# Designing a minibinder for VPS25

The target is the ESCRT-II complex subunit VPS25 from Aureobasidium.

Target sequence: MSTAEGESRAEWQNKDRTFAWIWWKSATEWAERIAKWVDETGQKGVVLTIYELRESEAVEKQEWVGMDEDMLRRCLEVLVKKGRAQVFGQQDGSGVKFF

Starting binder: SERLRAAIQEQIDDVEALMRRLKPQHEEIERKVRSGEELERARQDFRRDMAGADLQLRELREQLAAA

Co-folded model of the target and the binder:
């Protein structure tokens, strides 16, 4: 059990009653994996959706498939703060673009 | 002012691209749902996502007109 993400662990267990994905990787490590996949698939500058990153057939073999939506948004926020991604579509923006 | 309008137009283009992507995504989700509860959630999510994009688009168009 990792204590580095204690608040995130509690939040995941309370919301989804699912496995705690964040416990074996940090939000930063997940963000880097997702960004790498976007780059490797030539999708920088392409408008993608939160659903596509979580659940589409394009990601079905990726380790983050099925990641909790709130957790994914936290991972993307790491990239947004670094200027490497942008989320849009208002409040709970459904669109994301990687740079 | 020209640079400002170009930046706003790029954001408009991105939101329009999002809306174009959301429709086929919703059709795919409806084909996969296995319960009435999942269907209602999918429809609620789609309505919310489209409404958010529409609102952002309206706000950006107002900004463009004012630029």
């Amino acid at each position: 059990m990792s204590t580095a993400e204690g608040e995130s662990r509690a939040e995941w267990q309370n919301k989804d009653r699912t496995f705690a994905w964040i416990w074996w990787k940090s939000a930063t490590e997940w963000a880097e994996r997702i960004a790498k996949w976007v780059d490797e698939t030539g999708q920088k500058g392409v408008v993608l959706t939160i659903y596509e990153l979580r659940e589409s057939e394009a990601v079905e073999k990726q380790e983050w498939v099925g990641m909790d939506e709130d957790m994914l948004r936290r991972c993307l926020e790491v990239l947004v703060k670094k200027g490497r991604a942008q989320v849009f579509g208002q409040q709970d923006g459904s669109g994301v673009k990687f740079f | 002012s020209e640079r400002l309008r170009a930046a706003i137009q790029e954001q408009i283009d991105d939101v329009e691209a999002l809306m174009r992507r959301l429709k086929p995504q919703h059709e795919e989700i409806e084909r996969k749902v296995r319960s009435g509860e999942e269907l209602e959630r999918a429809r609620q999510d789609f309505r919310r996502d489209m409404a958010g994009a529409d609102l952002q688009l309206r706000e950006l168009r107002e900004q463009l007109a004012a630029a």

Every structure and binding outcome here is predicted by computation, and none is measured in a laboratory.

## Around the target's Y51 and Q90

Problem: Tag the binder's Q25→N variant as predicted better, worse or a tie.

Solution: Better, so it becomes the current lead. On helix 1, Q25 hydrogen-bonds to target T49 and rests against Y51. Asparagine, one carbon shorter, keeps both contacts and adds a hydrogen bond to target E52, while binder E28 and K32 gain bonds to Y51. The shorter amide seems to fit this polar patch more closely.

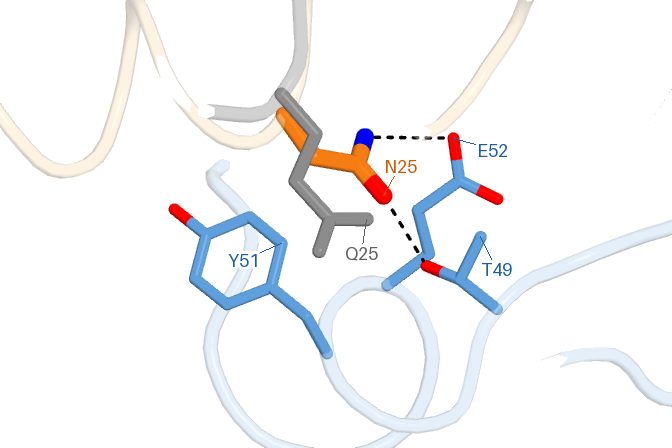
Q25→N beside target T49, Y51 and E52, with the old side chain gray, the new one orange and target residues blue. The close-ups each come from a single predicted structure, whose polar contacts are dashed; the description keeps to bonds found in a majority of the models.

Problem: If we make E59→N, do we lose predicted affinity?

Solution: No, it stays about level, and the lead stands. E59 on helix 2 hydrogen-bonds to target Q90, which asparagine hardly reaches. That bond apparently contributes little.

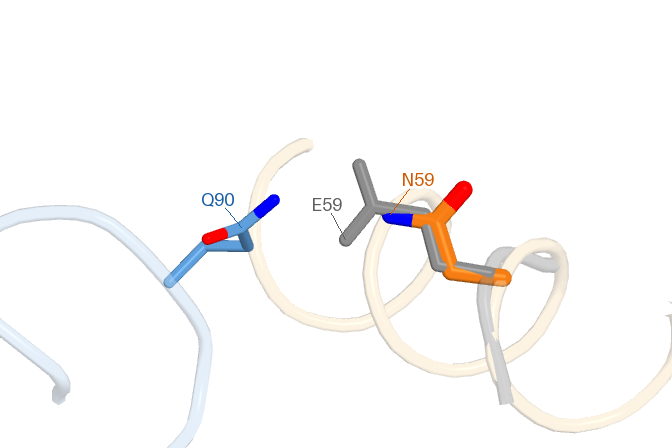
E59→N near target Q90.

Problem: Is D49→M/L57→A predicted to favour binding or disfavour it?

Solution: It favours binding, and both helix 2 changes are carried forward. Binder residue 49 moves from target S94 to lie against D92 and G93, and binder L18 picks up S94, although several contacts with Q90 disappear. Uncharged methionine may suit an acidic loop better than aspartate does. Residue 57 has no lasting target contact either way, but we cannot divide the credit.

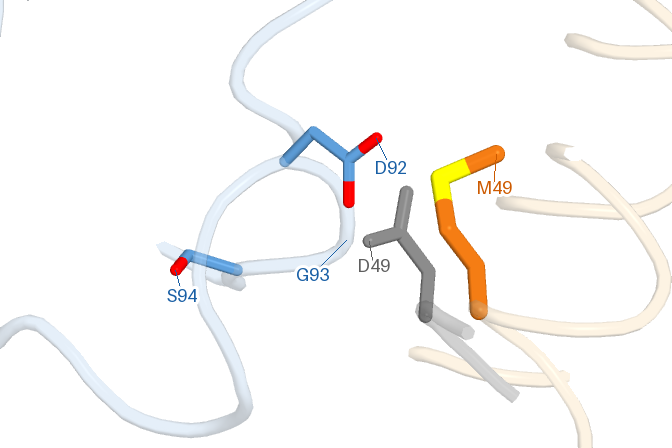
D49→M with target D92, G93 and S94.

## The polar face of helix 1

Problem: How does N25→H/E28→A/R48→A look for predicted binding?

Solution: Very poor, with no reliable placement on the target. In the current lead, N25 bonds to target T49 and E52, E28 bonds to Y51, S56 and the E57 backbone, and R48 on helix 2 pairs with D92. Disturbing three polar anchors together probably costs too much.

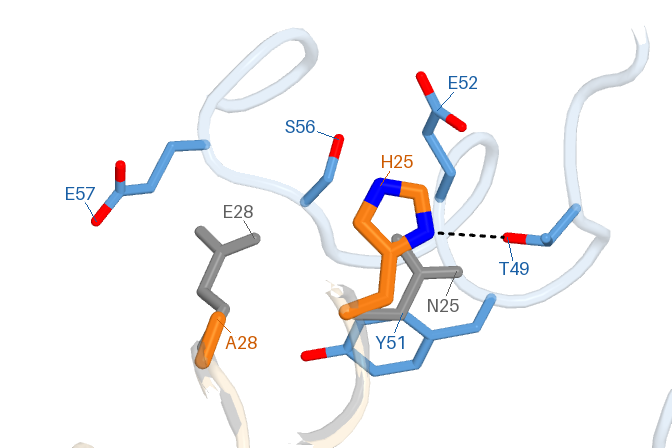
N25→H/E28→A with target T49, Y51, E52, S56 and E57.

Problem: A basic question: what does R21→E/L22→E do to predicted affinity?

Solution: It reduces it sharply, leaving no convincing complex. R21 donates a hydrogen bond to the target's V47 backbone and forms a salt bridge with E52, whereas L22 only grazes the target. Glutamate at 21 could do neither job and would likely repel E52, though either change may contribute.

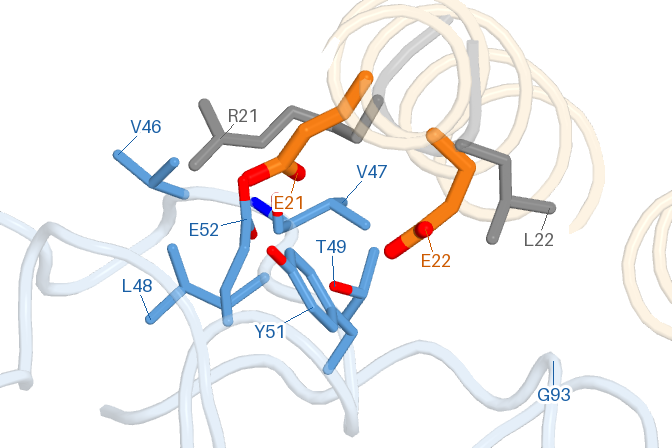
R21→E/L22→E laid onto the earlier design's pose, near target V47, T49, E52 and G93.

Problem: Better, worse or a tie: what is the prediction for N25→Q/K32→R?

Solution: Far worse. Arginine at 32 preserves lysine's bonds to target Y51 and the E55 backbone, and adds contact with E57. Glutamine at 25 keeps T49 but loses E52, which makes it the likelier culprit, though this pair cannot establish that.

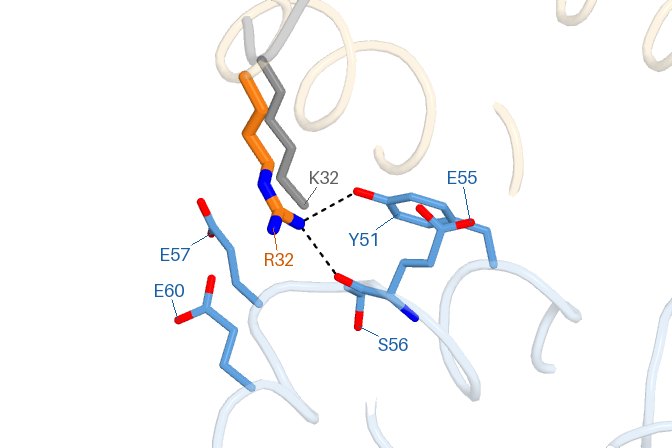
K32→R among target Y51, E55, S56, E57 and E60.

Problem: Are we expected to lose affinity with R21→I/N25→Q?

Solution: Yes, predicted affinity falls. Isoleucine rests against target V47 but can supply neither arginine's backbone bond nor its charge. With glutamine at 25, both links to target E52 are gone, and binder E28 also lets go of Y51. Helix 2 regains contacts with Q90, apparently without making up the difference.

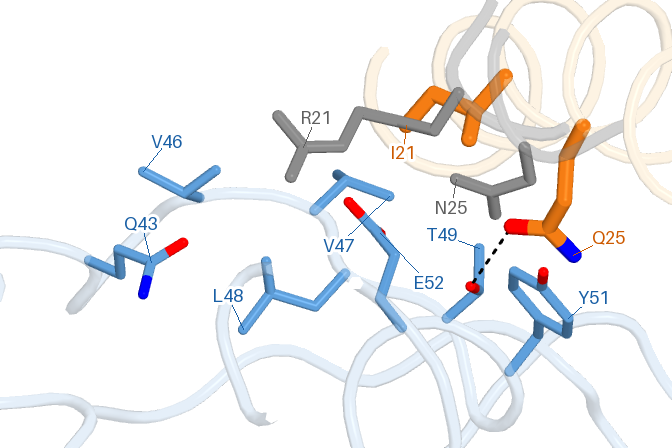
R21→I/N25→Q near target V47, T49, Y51 and E52.

## From the target's V47 to its E57

Problem: Does the model favour or disfavour binding with D14→I/A17→F/Q56→Y?

Solution: It strongly disfavours it and finds no dependable pose. In the current lead, D14 pairs with target K97 while touching V47 and F88, A17 sits against V47, and Q56 bonds to the G89 backbone. Losing the charge could hurt, as could crowding in two aromatic rings.

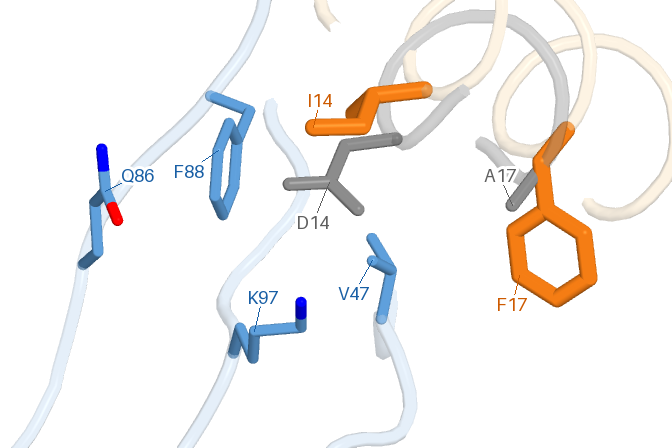
D14→I/A17→F with target V47, Q86, F88 and K97.

Problem: What is the binding outlook for R21→Y?

Solution: Very poor; predicted binding deteriorates steeply. Tyrosine lies against target V47, but the backbone bond and the E52 salt bridge vanish, and binder N25 loses E52 too. This single change suggests that arginine's reach and charge support a network that a ring cannot maintain.

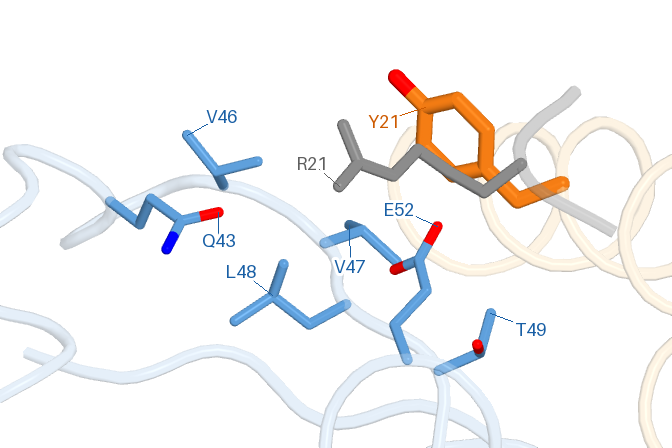
R21→Y near target V47, L48, T49 and E52.

Problem: What does K32→L/R48→W do to computed affinity?

Solution: It lowers it greatly, and the binder's position becomes uncertain. Leucine cannot reproduce K32's hydrogen bonds to target Y51 and the E55 backbone, and tryptophan cannot replace R48's salt bridge with D92. Both sites probably prefer polar partners, but their separate costs are unknown.

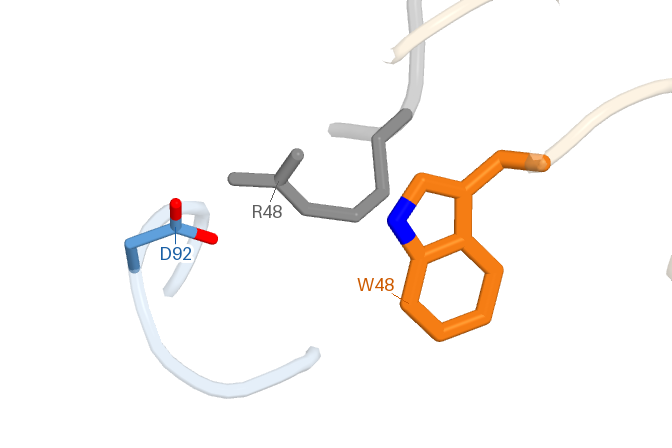
R48→W laid onto the earlier design's pose, beside target D92.

Problem: Which prediction fits E28→W: better, worse or a tie?

Solution: Worse, by a wide margin. Glutamate sits near the like-charged target E57, yet it bonds to that residue's backbone and to Y51 and S56. Tryptophan covers Y51, E55 and E57 without making those bonds, and binder K32 loses both of its own. The hydrogen bonds seem to matter more than relieving the repulsion.

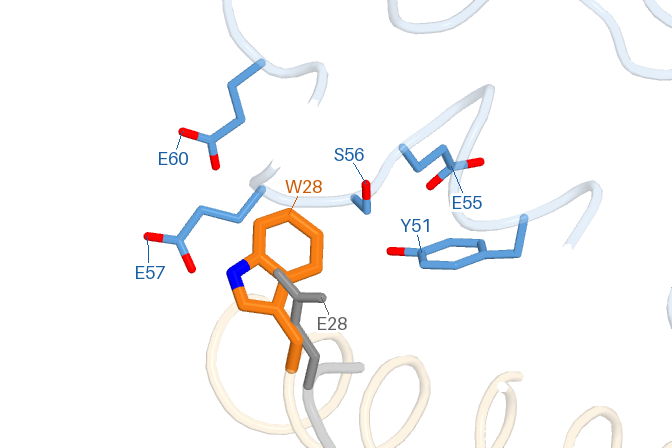
E28→W among target Y51, E55, S56, E57 and E60.

Problem: If we make D14→A/R21→H/N25→Y, does predicted affinity suffer?

Solution: Yes, severely, and no trustworthy complex emerges. Alanine removes the salt bridge to target K97. Histidine is shorter than arginine and mostly neutral, and tyrosine is much bulkier than asparagine, so both links to target E52 are probably compromised as well.

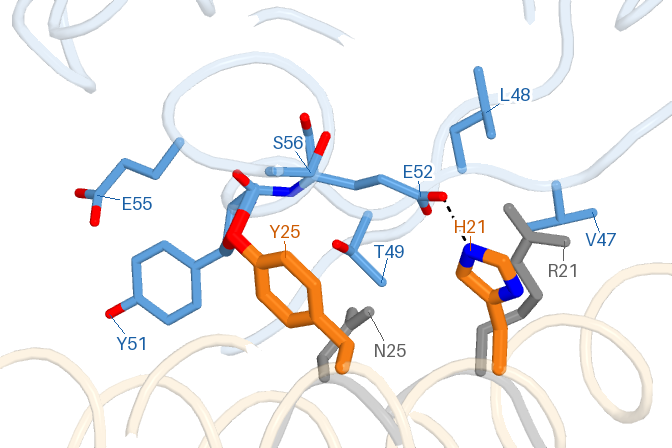
R21→H/N25→Y near target V47, T49, Y51 and E52.

## Side chains and backbone along helix 1

Problem: Is N25→Q on its own expected to favour binding or disfavour it?

Solution: It disfavours it heavily. Glutamine retains target T49 and Y51 but loses E52, so one extra carbon appears to misplace the amide. This change alone could account for the fall with N25→Q/K32→R. The contacts do not explain why R21→I/N25→Q suffers less.

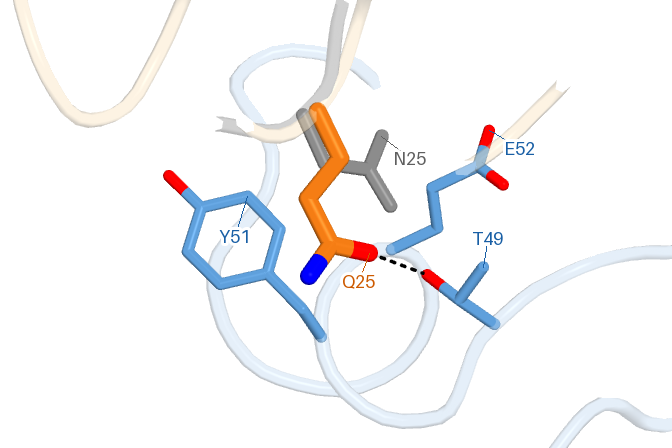
N25→Q beside target T49, Y51 and E52.

Problem: How does binding look in the model for L18→F/R21→H/K32→Y?

Solution: Much poorer, with no settled pose. L18 fits against target F88, S94 and G95, where phenylalanine may be too large. The other two changes replace flexible, positive hydrogen-bond donors with rings, so any of the three could be responsible.

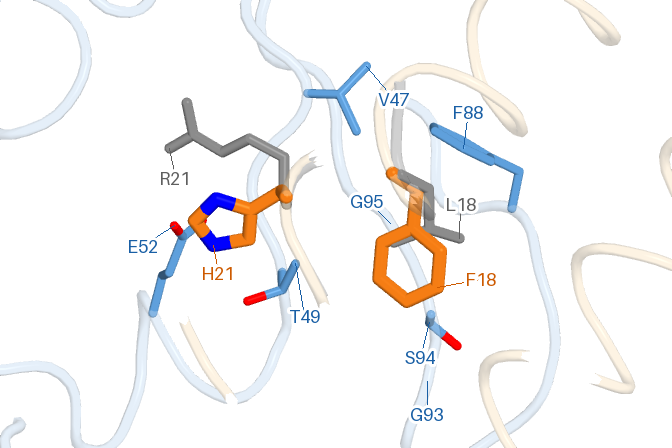
L18→F/R21→H laid onto the earlier design's pose, near target V47, E52, F88, S94 and G95.

Problem: Another simple question: what does L22→P do to predicted affinity?

Solution: It cuts it drastically, and the binder cannot be placed reliably. L22 only brushes target T49 and G93, so lost contacts explain little. Proline lacks the backbone hydrogen that a helix needs, and probably distorts helix 1 between R21 and N25.

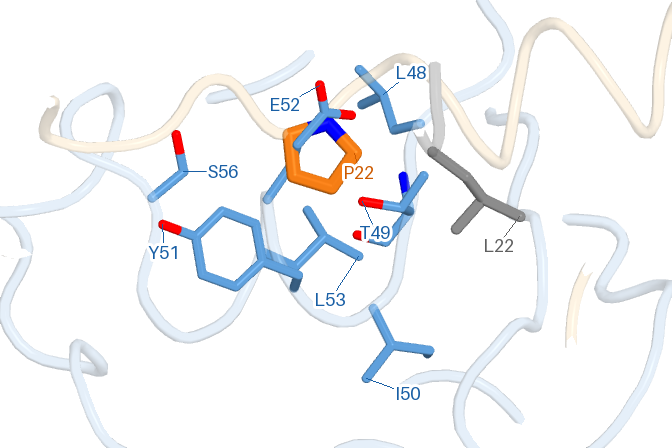
L22→P laid onto the earlier design's pose, near target T49, Y51 and E52.

Problem: Tag E28→R/K32→R as predicted better, worse or a tie.

Solution: Worse. Positive charge might seem apt beside target E55 and E57, but neither arginine forms a salt bridge. R28 gives up glutamate's hydrogen bonds and scarcely meets Y51, while R32 keeps Y51 and loses the E55 backbone. Precise bonding appears to count for more here than overall charge.

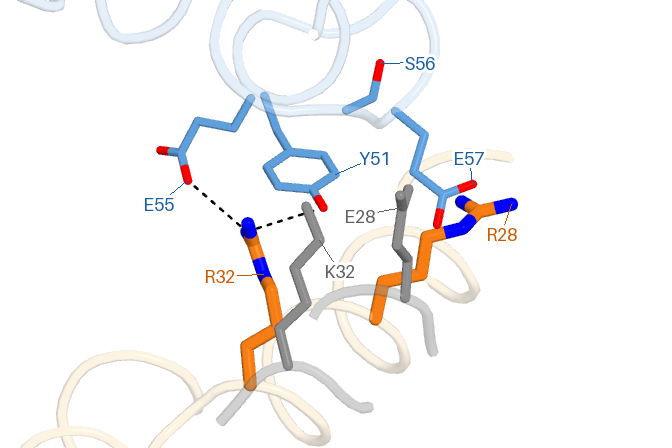
E28→R/K32→R with target Y51, E55, S56 and E57.

## The target's Q90 loop and T49 patch

Problem: If we make K23→A/G52→D/Q56→N, do we lose predicted affinity?

Solution: No, we gain it, and this candidate becomes the current lead. On helix 2, D52 rests against target Q90, which glycine hardly touches, while N56 gives up glutamine's bond to the G89 backbone. Residue 23 on helix 1 has no persistent target contact before or after. The new contact may help, as may a steadier helix without glycine, but no change is isolated.

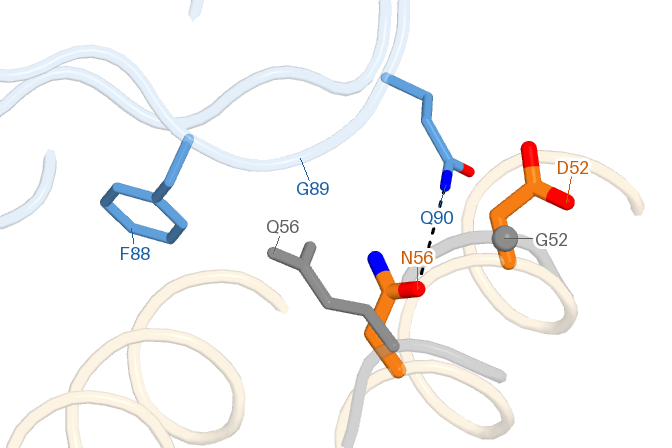
G52→D/Q56→N beside target F88, G89 and Q90.

Problem: Is binding predicted to be favoured or disfavoured by N25→Q/M49→R/D52→N?

Solution: Strongly disfavoured. Binder R49 bonds to the target's D92 backbone, and N52 trades contact with Q90 for another bond to D92. Glutamine at 25 again loses target E52. Since that change alone is so costly in the previous lead, we cannot judge the other two.

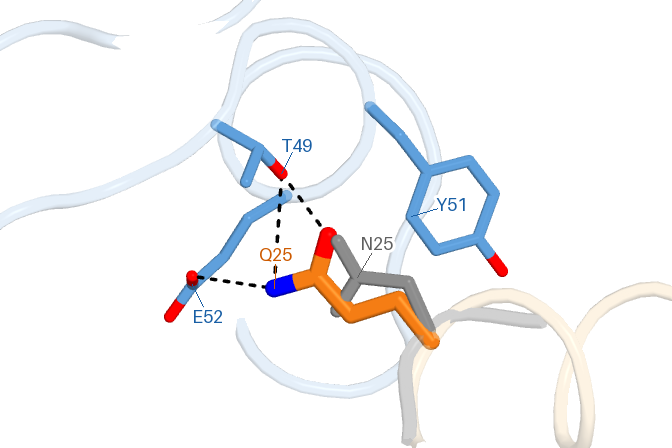
N25→Q with target T49, Y51 and E52.

Problem: How does N25→V look for predicted binding?

Solution: Very poor, with no credible pose. Valine is close to asparagine in size, but its side chain cannot hydrogen-bond to target T49 or E52, and its branching is less suited to many helical settings. Compactness alone seems insufficient here.

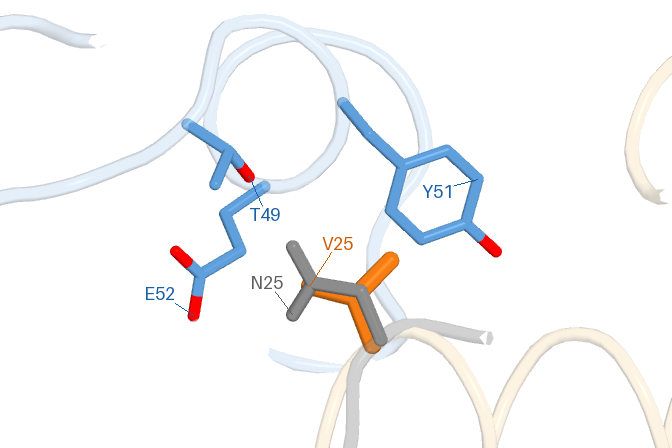
N25→V near target T49, Y51 and E52.

## What VPS25 wants from a binder

The best design carries K23→A/Q25→N/D49→M/G52→D/Q56→N/L57→A. It is predicted to bind far better than the starting binder, with a confidently modelled interface.

Final binder: SERLRAAIQEQIDDVEALMRRLAPNHEEIERKVRSGEELERARQDFRRMMADADLNARELREQLAAA

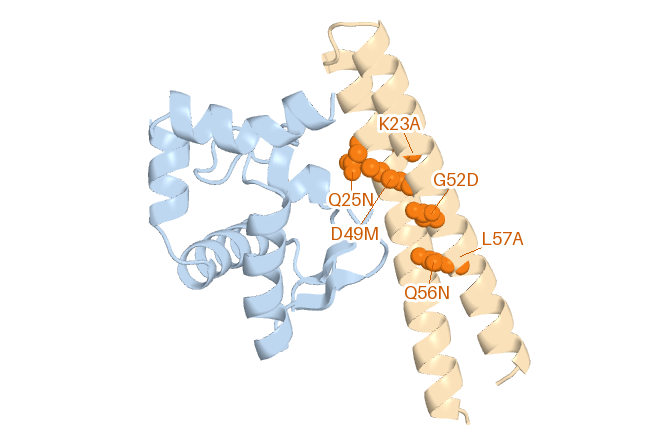
The final complex, with the target pale blue, the binder pale orange and the side chains that differ from the start as orange spheres.

The predictions favour a precise polar network on helix 1. Its best-supported parts are arginine at 21, reaching target E52 and the V47 backbone; asparagine at 25, bridging T49 and E52; and glutamate at 28, bonding to Y51 and the E57 backbone. Binder K32 extends the network to the E55 backbone, and I29 rests on Y51.

Earlier in that helix, the modelled interface uses acidic E10 and D14 against target K97, with modest nonpolar side chains at 15, 17 and 18 against V47 and F88. On helix 2, R48 pairs with target D92, M49 lies over D92 and G93, and D52 meets Q90. These preferences are less certain, because none is tested alone. Binder position 59 appears tolerant.

The predictions argue against lengthening the amide at 25 or making it nonpolar, against replacing the hydrogen bonds at 21 or 28 with aromatic bulk, and against proline at 22. On this face of VPS25, they favour side chains with the right length and bonding groups over those that merely cover more surface.